The target is an orphan protein from Vibrionaceae.

Target sequence: MAMNKYKIFFVLLFIAGNVQAKEDKAAYQDCILQYVTGTEDPSAASMLTHACNQLYVDNFMLSEKDANYNQCLLDYLPDSKNRAVSMKVKQTCNEKHRSFFN

Starting nanobody, numbered sequentially along the chain: QVQLVESGGGMVQPGGSLRLSCAASGFPFSKFPMSWVRRAPGKGPEWVSTINRHGDYASYADSVKGRFTISRDNAKNTLYLQMNSLKPEDTALYYCARARAYLPPGGGDHWGQGTQVTVSS

Modelled complex:
Amino acid sequence: MAMNKYKIFFVLLFIAGNVQAKEDKAAYQDCILQYVTGTEDPSAASMLTHACNQLYVDNFMLSEKDANYNQCLLDYLPDSKNRAVSMKVKQTCNEKHRSFFN
Amino acid sequence: QVQLVESGGGMVQPGGSLRLSCAASGFPFSKFPMSWVRRAPGKGPEWVSTINRHGDYASYADSVKGRFTISRDNAKNTLYLQMNSLKPEDTALYYCARARAYLPPGGGDHWGQGTQVTVSS
């Protein structure tokens, strides 16, 4: 089963070499443009950039809980105005998606 | 609770056009990028298109680029997909969703019921 740029991140990698790297790079750049541009808090921008990297580049063994956590960051950090809010969003996403009760 | 209701699907001949709509409620629609995802019979989900929360940047799967246009109206909490030059391989159940990098095989959270698009001669 083949999916476009997002499918690369939740199916087993069947493409090696330069083709995989190009798809990962394009998907990562897309994530940056979708989520990180316009972010006011530098710490939120940094965490969003890391989430894009985890979801699209460094994702080979990414668990569903970690994927959901990073997606939660992408959903809520772009509107953060300062570091205190950003850290609270990070904490809340972590508890919601990566606690042992979830 | 998050609700997403897709509509506008139907049967169309190859080369035809359809416009899909997705009515959103239960969350601040204008704060989230939105996606169209499709699922052909017997297949897992396939990403189609994503539009950012402002509506000023969109991306597309290679298979639909140049034929499909995603758009949004944040005042109406509505997402759209204009599909032109439709092909039999576009036949699928189309869902709108908050944008996700991970598409679980059983579907993601916050997907609607989907709207069926059938392209056949």

All structures and effects on binding described here are computed rather than measured, and may be mistaken.

The first variant carries Y102R in the binder's CDR3, where the tyrosine rests against target A67. By the model's reckoning it binds more strongly than the starting nanobody, and it becomes the working design. The arginine keeps the A67 contact, lies against target L62 and hydrogen-bonds to its backbone. A long side chain tipped with hydrogen-bond donors probably reaches this target loop better than a ring does.

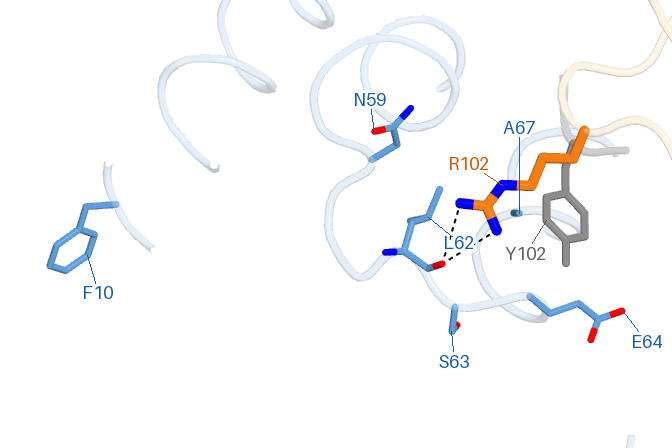
Y102R beside target L62, E64 and A67, with the old side chain in gray, the new one in orange and target residues in blue. Here and below, any dashes link polar atoms that lie close in one sampled model; the text goes by what most predictions agree on, which may be fewer bonds.

R53K+R102I replaces that arginine and another in CDR2, which touches target P78, hydrogen-bonds to its backbone and forms a salt bridge with target D79. The predicted binding outlook is strongly negative, and the pair is dropped. The variant cannot be placed on the target with confidence. Losing the arginines' polar contacts is a plausible cause, but neither swap can be blamed alone.

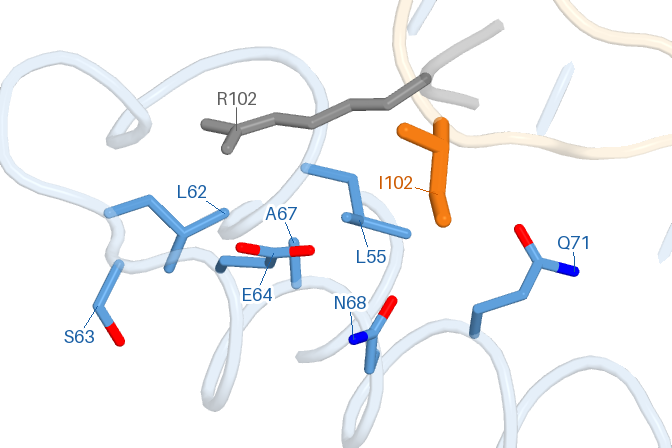
R102I among target L62, E64, A67 and N68.

R98K+G106I changes two CDR3 residues that have no stable contact with the target. Predicted binding improves, and both swaps join the working design. Neither new side chain makes a lasting contact either, so the contacts do not explain the gain. An effect on loop shape is possible, from either swap or both.

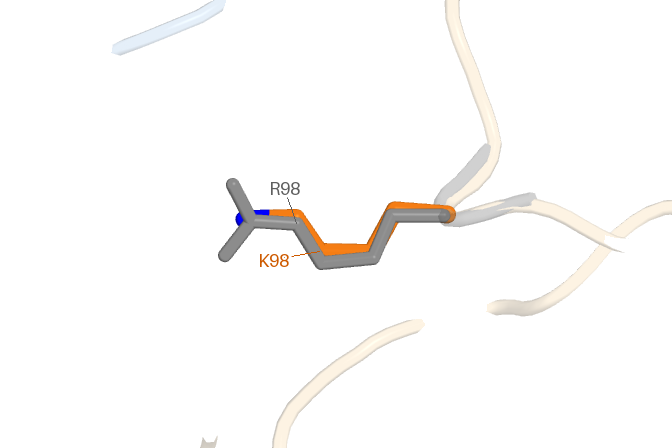
R98K, with no target residue near enough to show.

D56S removes a negative charge from a CDR2 position that does not consistently touch the target. With this swap, the computed affinity stays about where it was, and the working design keeps D56. The serine is just as uninvolved, which suggests that the charge matters little here.

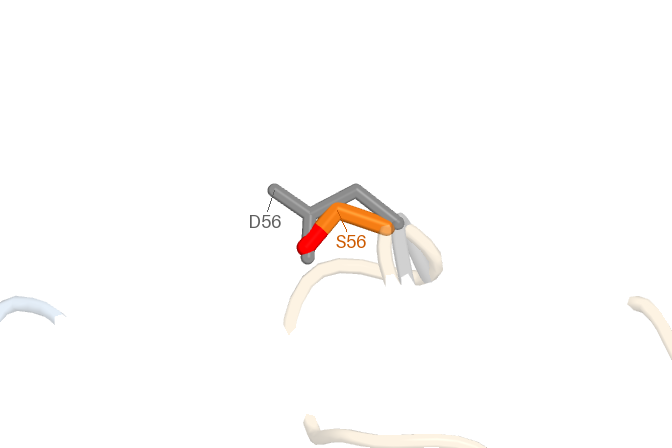
D56S, with no target residue within drawing range.

K31Y+A101T alters two binder loops. K31 in CDR1 forms a salt bridge with target D79, while A101 in CDR3 sits against target L55 and Y56 and hydrogen-bonds through its backbone to target Q71. Checked in silico, the pair looks like a major downgrade and is discarded. No reliable bound arrangement emerges. Tyrosine cannot make the salt bridge and a branched threonine may crowd the alanine's niche, but their effects cannot be separated.

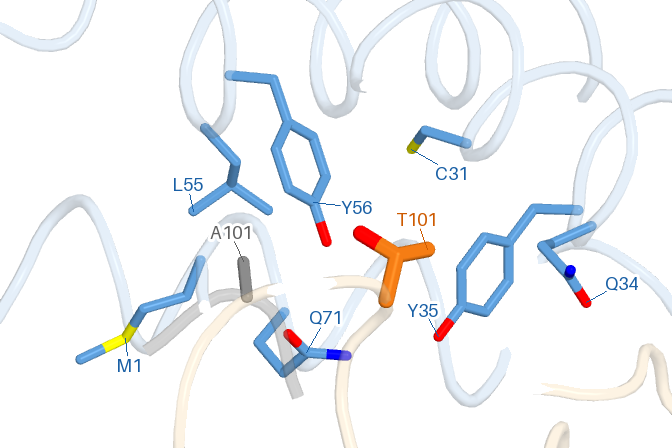
A101T, with the variant laid onto the earlier design's pose, near target L55, Y56 and Q71.

L103G strips the side chain from a CDR3 leucine that has no regular partner on the target. The model rates this variant a far weaker binder than the working design, so L103 stays. The glycine makes no stable contact, and the binder shifts on the target. Binder R100 loses a salt bridge to target D75, A101 leaves target L55, and R102 loses its hydrogen bond to target L62. In exchange, the A101 backbone bonds to target Y56 and R102 meets target L55. Glycine's flexibility may unsettle the loop that positions these neighbors.

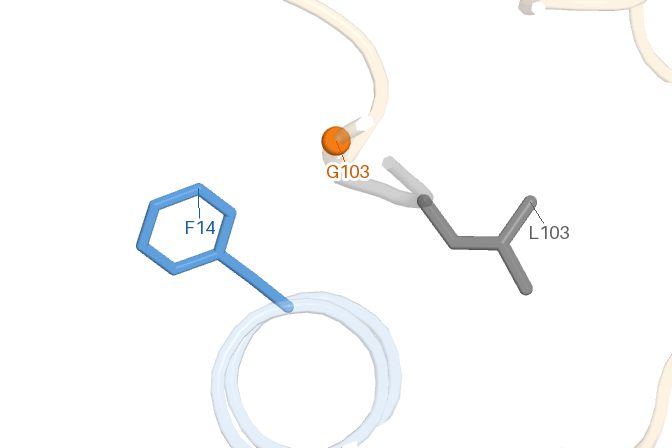
L103G near target F14, with the old binder laid onto the new pose.

N52E changes a CDR2 asparagine that lies against target Q34 and makes a backbone hydrogen bond to it. The outlook for binding is computed to be much worse, and the swap is not kept. The variant has no dependable predicted placement. Glutamate may be too long for this close approach, or its charge may be unwelcome near target D30.

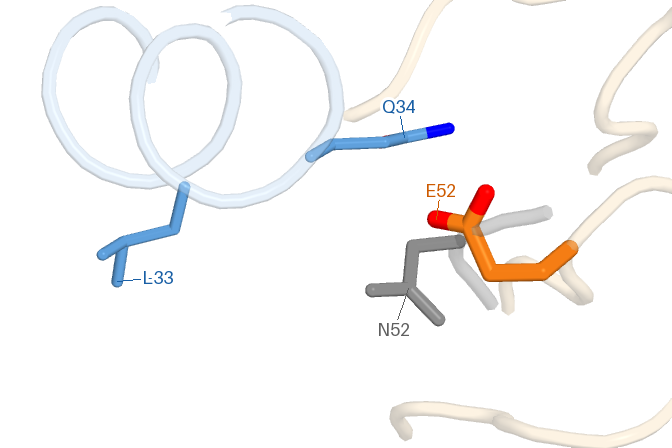
N52E next to target L33 and Q34.

R102K keeps the positive charge at a binder position where arginine hydrogen-bonds to the backbone of target L62 and touches target A67. Modelled binding deteriorates, so R102 remains. The lysine holds no steady contact. Since arginine also outperforms tyrosine here, its advantage probably lies in the reach and hydrogen bonding of its guanidinium group, beyond charge alone.

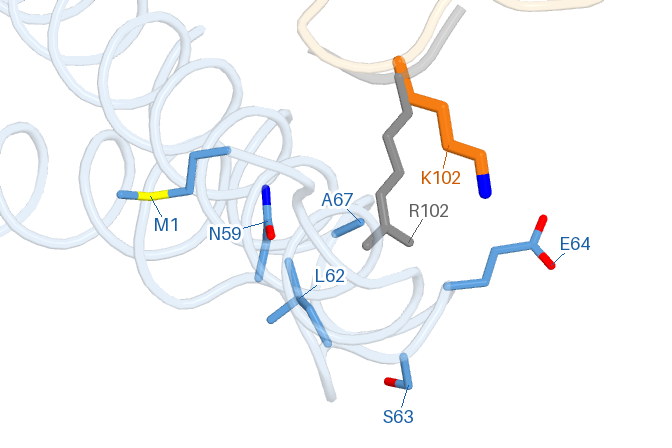
R102K facing target N59, L62, E64 and A67.

R100T shortens a CDR3 residue that leans on target Q71 and forms a salt bridge with target D75. With this swap, the expected affinity is essentially unchanged, and the working design retains R100. Threonine still meets Q71, while binder K98 takes up a salt bridge to D75. That handover may offset the loss of the arginine.

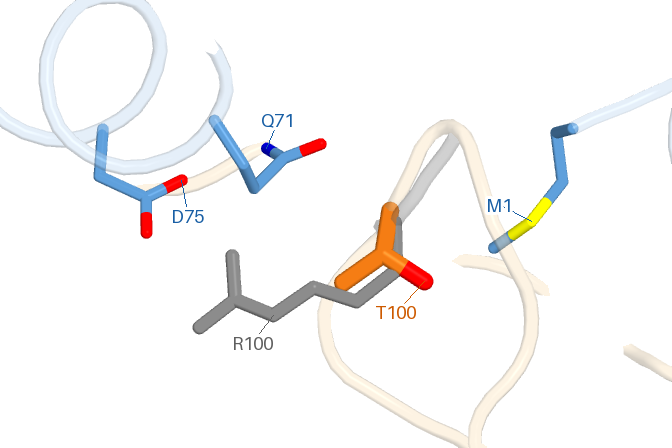
R100T beside target Q71 and D75.

L103W puts a large aromatic ring in place of the CDR3 leucine, which has no persistent target contact. In silico it looks like a downgrade, and it is set aside. Tryptophan finds no stable partner, although binder I106 now touches target E64. The contacts leave the loss unexplained, but with glycine and tryptophan both disfavored, the loop may need a medium-sized side chain to hold its shape.

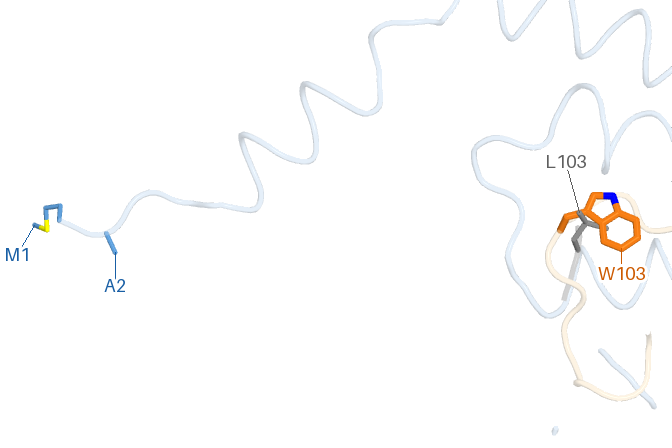
L103W near target M1 and A2.

P33V replaces a CDR1 proline that rests on target Y35. By the model's estimate this variant is a much stronger binder, and it becomes the working design. Valine contacts both Q34 and Y35 of the target, and binder S59 gains a hydrogen bond to Q34, although binder R100 loses its salt bridge to target D75. A compact, branched hydrophobic group appears to fit this stretch of helix more fully than proline.

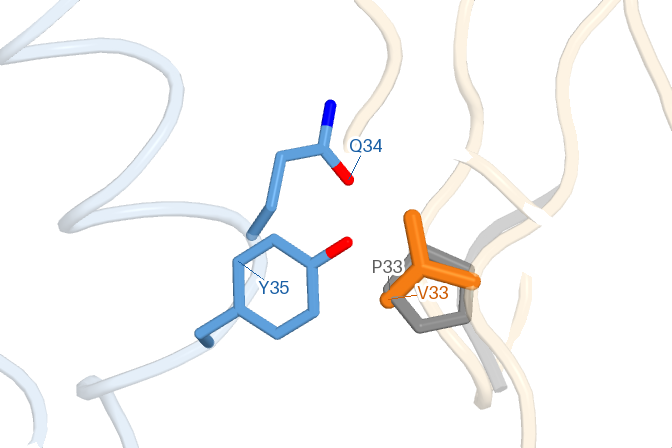
P33V against target Q34 and Y35.

V33N makes that binder position polar, replacing the valine that spans target Q34 and Y35. The predicted binding outlook is negative, and V33 is retained. Asparagine still touches Y35 but trades the packing against Q34 for a hydrogen bond to its backbone. That bond probably does not repay the lost nonpolar contact and the cost of taking an amide out of water.

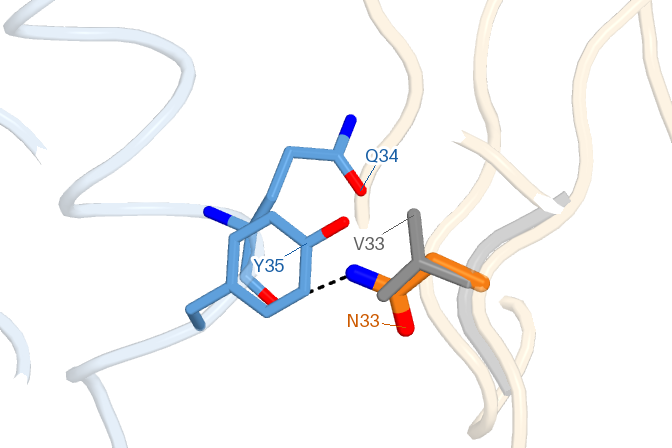
V33N alongside target Q34 and Y35.

G108A adds a methyl group at a CDR3 position with no sustained target contact. Computed binding remains comparable, and the swap is not carried forward. Alanine does not engage the target either, and the loop seems to have room for it.

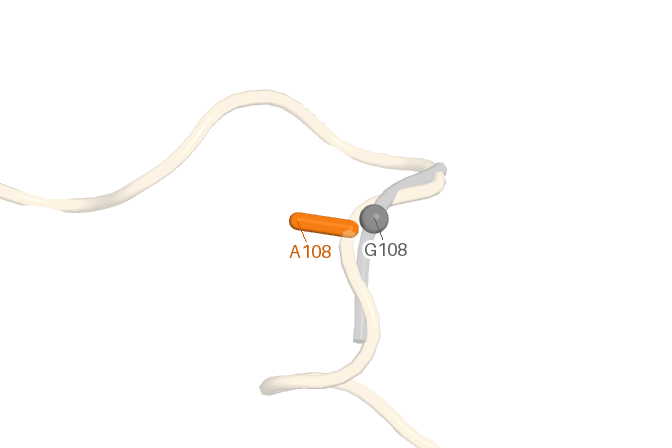
G108A, with no target residue close enough to appear.

V33M offers target Q34 and Y35 a longer hydrophobic side chain than the binder valine that touches them. With methionine, the predicted affinity falls sharply, so valine stays. No convincing bound pose is found. Taken with the proline and asparagine results, this suggests that the site needs a particular size and shape as well as nonpolar character.

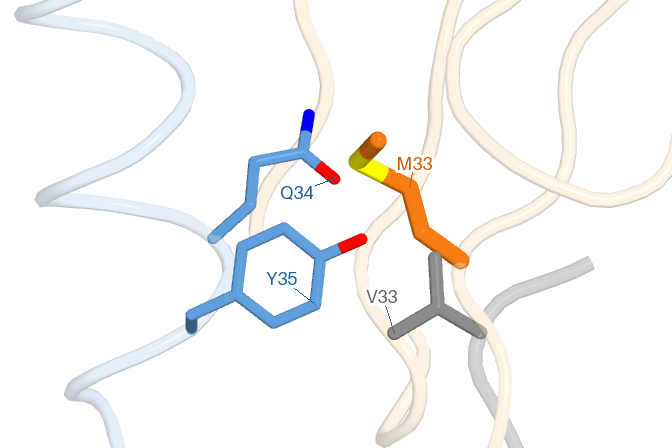
V33M near target Q34 and Y35.

R53W replaces the CDR2 arginine, which in the current working design simply lies against target P78. Checked computationally, it looks like a step down in binding and is not adopted. Tryptophan keeps the P78 contact and reaches target Y35, but binder V33 loses its contact with target Q34. The bulky ring may disturb the valine's fit.

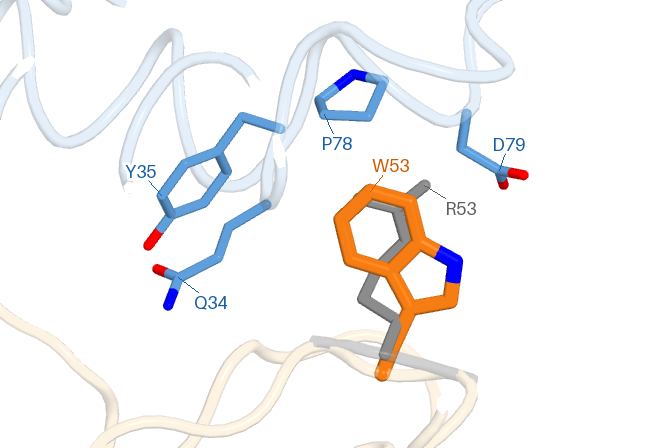
R53W among target Q34, Y35, P78 and D79.

I51E introduces a charge at a CDR2 position that only grazes target Q34. The model judges the variant about as good a binder as the working design, which keeps I51. Glutamate likewise just brushes Q34, and binder S59 stops packing against target D30 at little apparent cost. Position 51 seems peripheral to the interface.

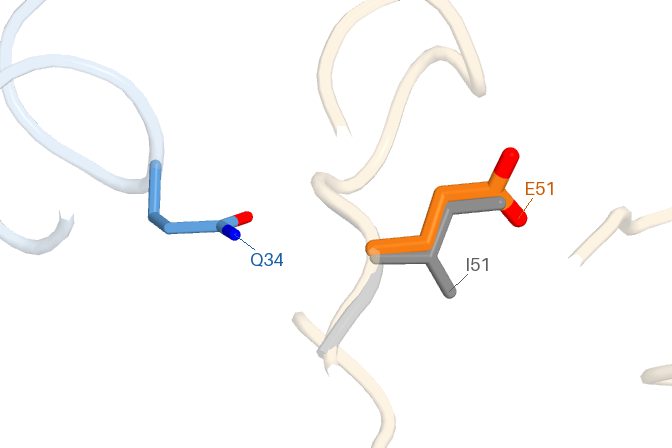
I51E close to target Q34.

The best design overall carries P33V+R98K+Y102R+G106I. It is predicted to bind far better than the starting nanobody, and its interface is modelled with confidence.

Final sequence: QVQLVESGGGMVQPGGSLRLSCAASGFPFSKFVMSWVRRAPGKGPEWVSTINRHGDYASYADSVKGRFTISRDNAKNTLYLQMNSLKPEDTALYYCAKARARLPPIGGDHWGQGTQVTVSS

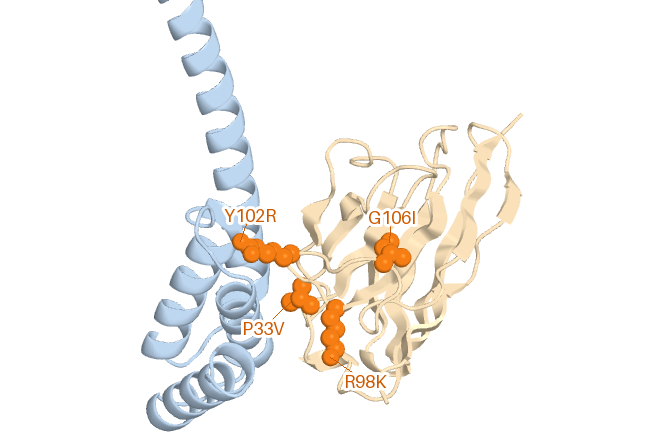
The whole final complex, with the target in pale blue, the binder in pale orange and side chains that differ from the start as orange spheres.

The predictions favor a binder that fits closely around target Q34 and Y35 while reaching the target's N59–L62 loop with CDR3. At binder position 33 they prefer a small, branched hydrophobic residue, with valine ahead of proline, asparagine and methionine. Binder T50, N52, Y57 and S59 surround target Q34 with packing and hydrogen bonds. At position 102 they prefer arginine, which in the final design bonds to the backbones of target N59 and L62, rests on L62 and A67, and pairs with E64.

The other retained contacts are less directly tested. Positively charged K31 pairs with target D79, aromatic F32 covers target D75 and Y76, R53 meets target P78, and small A101 tucks against target L55 and Y56, while the CDR3 backbone bonds to target Q71. The predictions also favor leucine at 103 and K98 together with I106, though none steadily touches the target. The single swaps tried at binder positions 51, 56, 100 and 108 make little difference.

The changes to avoid in the binder, on these predictions, are a long or polar residue at 33, glutamate at 52, tryptophan at 53, lysine at 102, and glycine or tryptophan at 103, along with the combinations R53K+R102I and K31Y+A101T.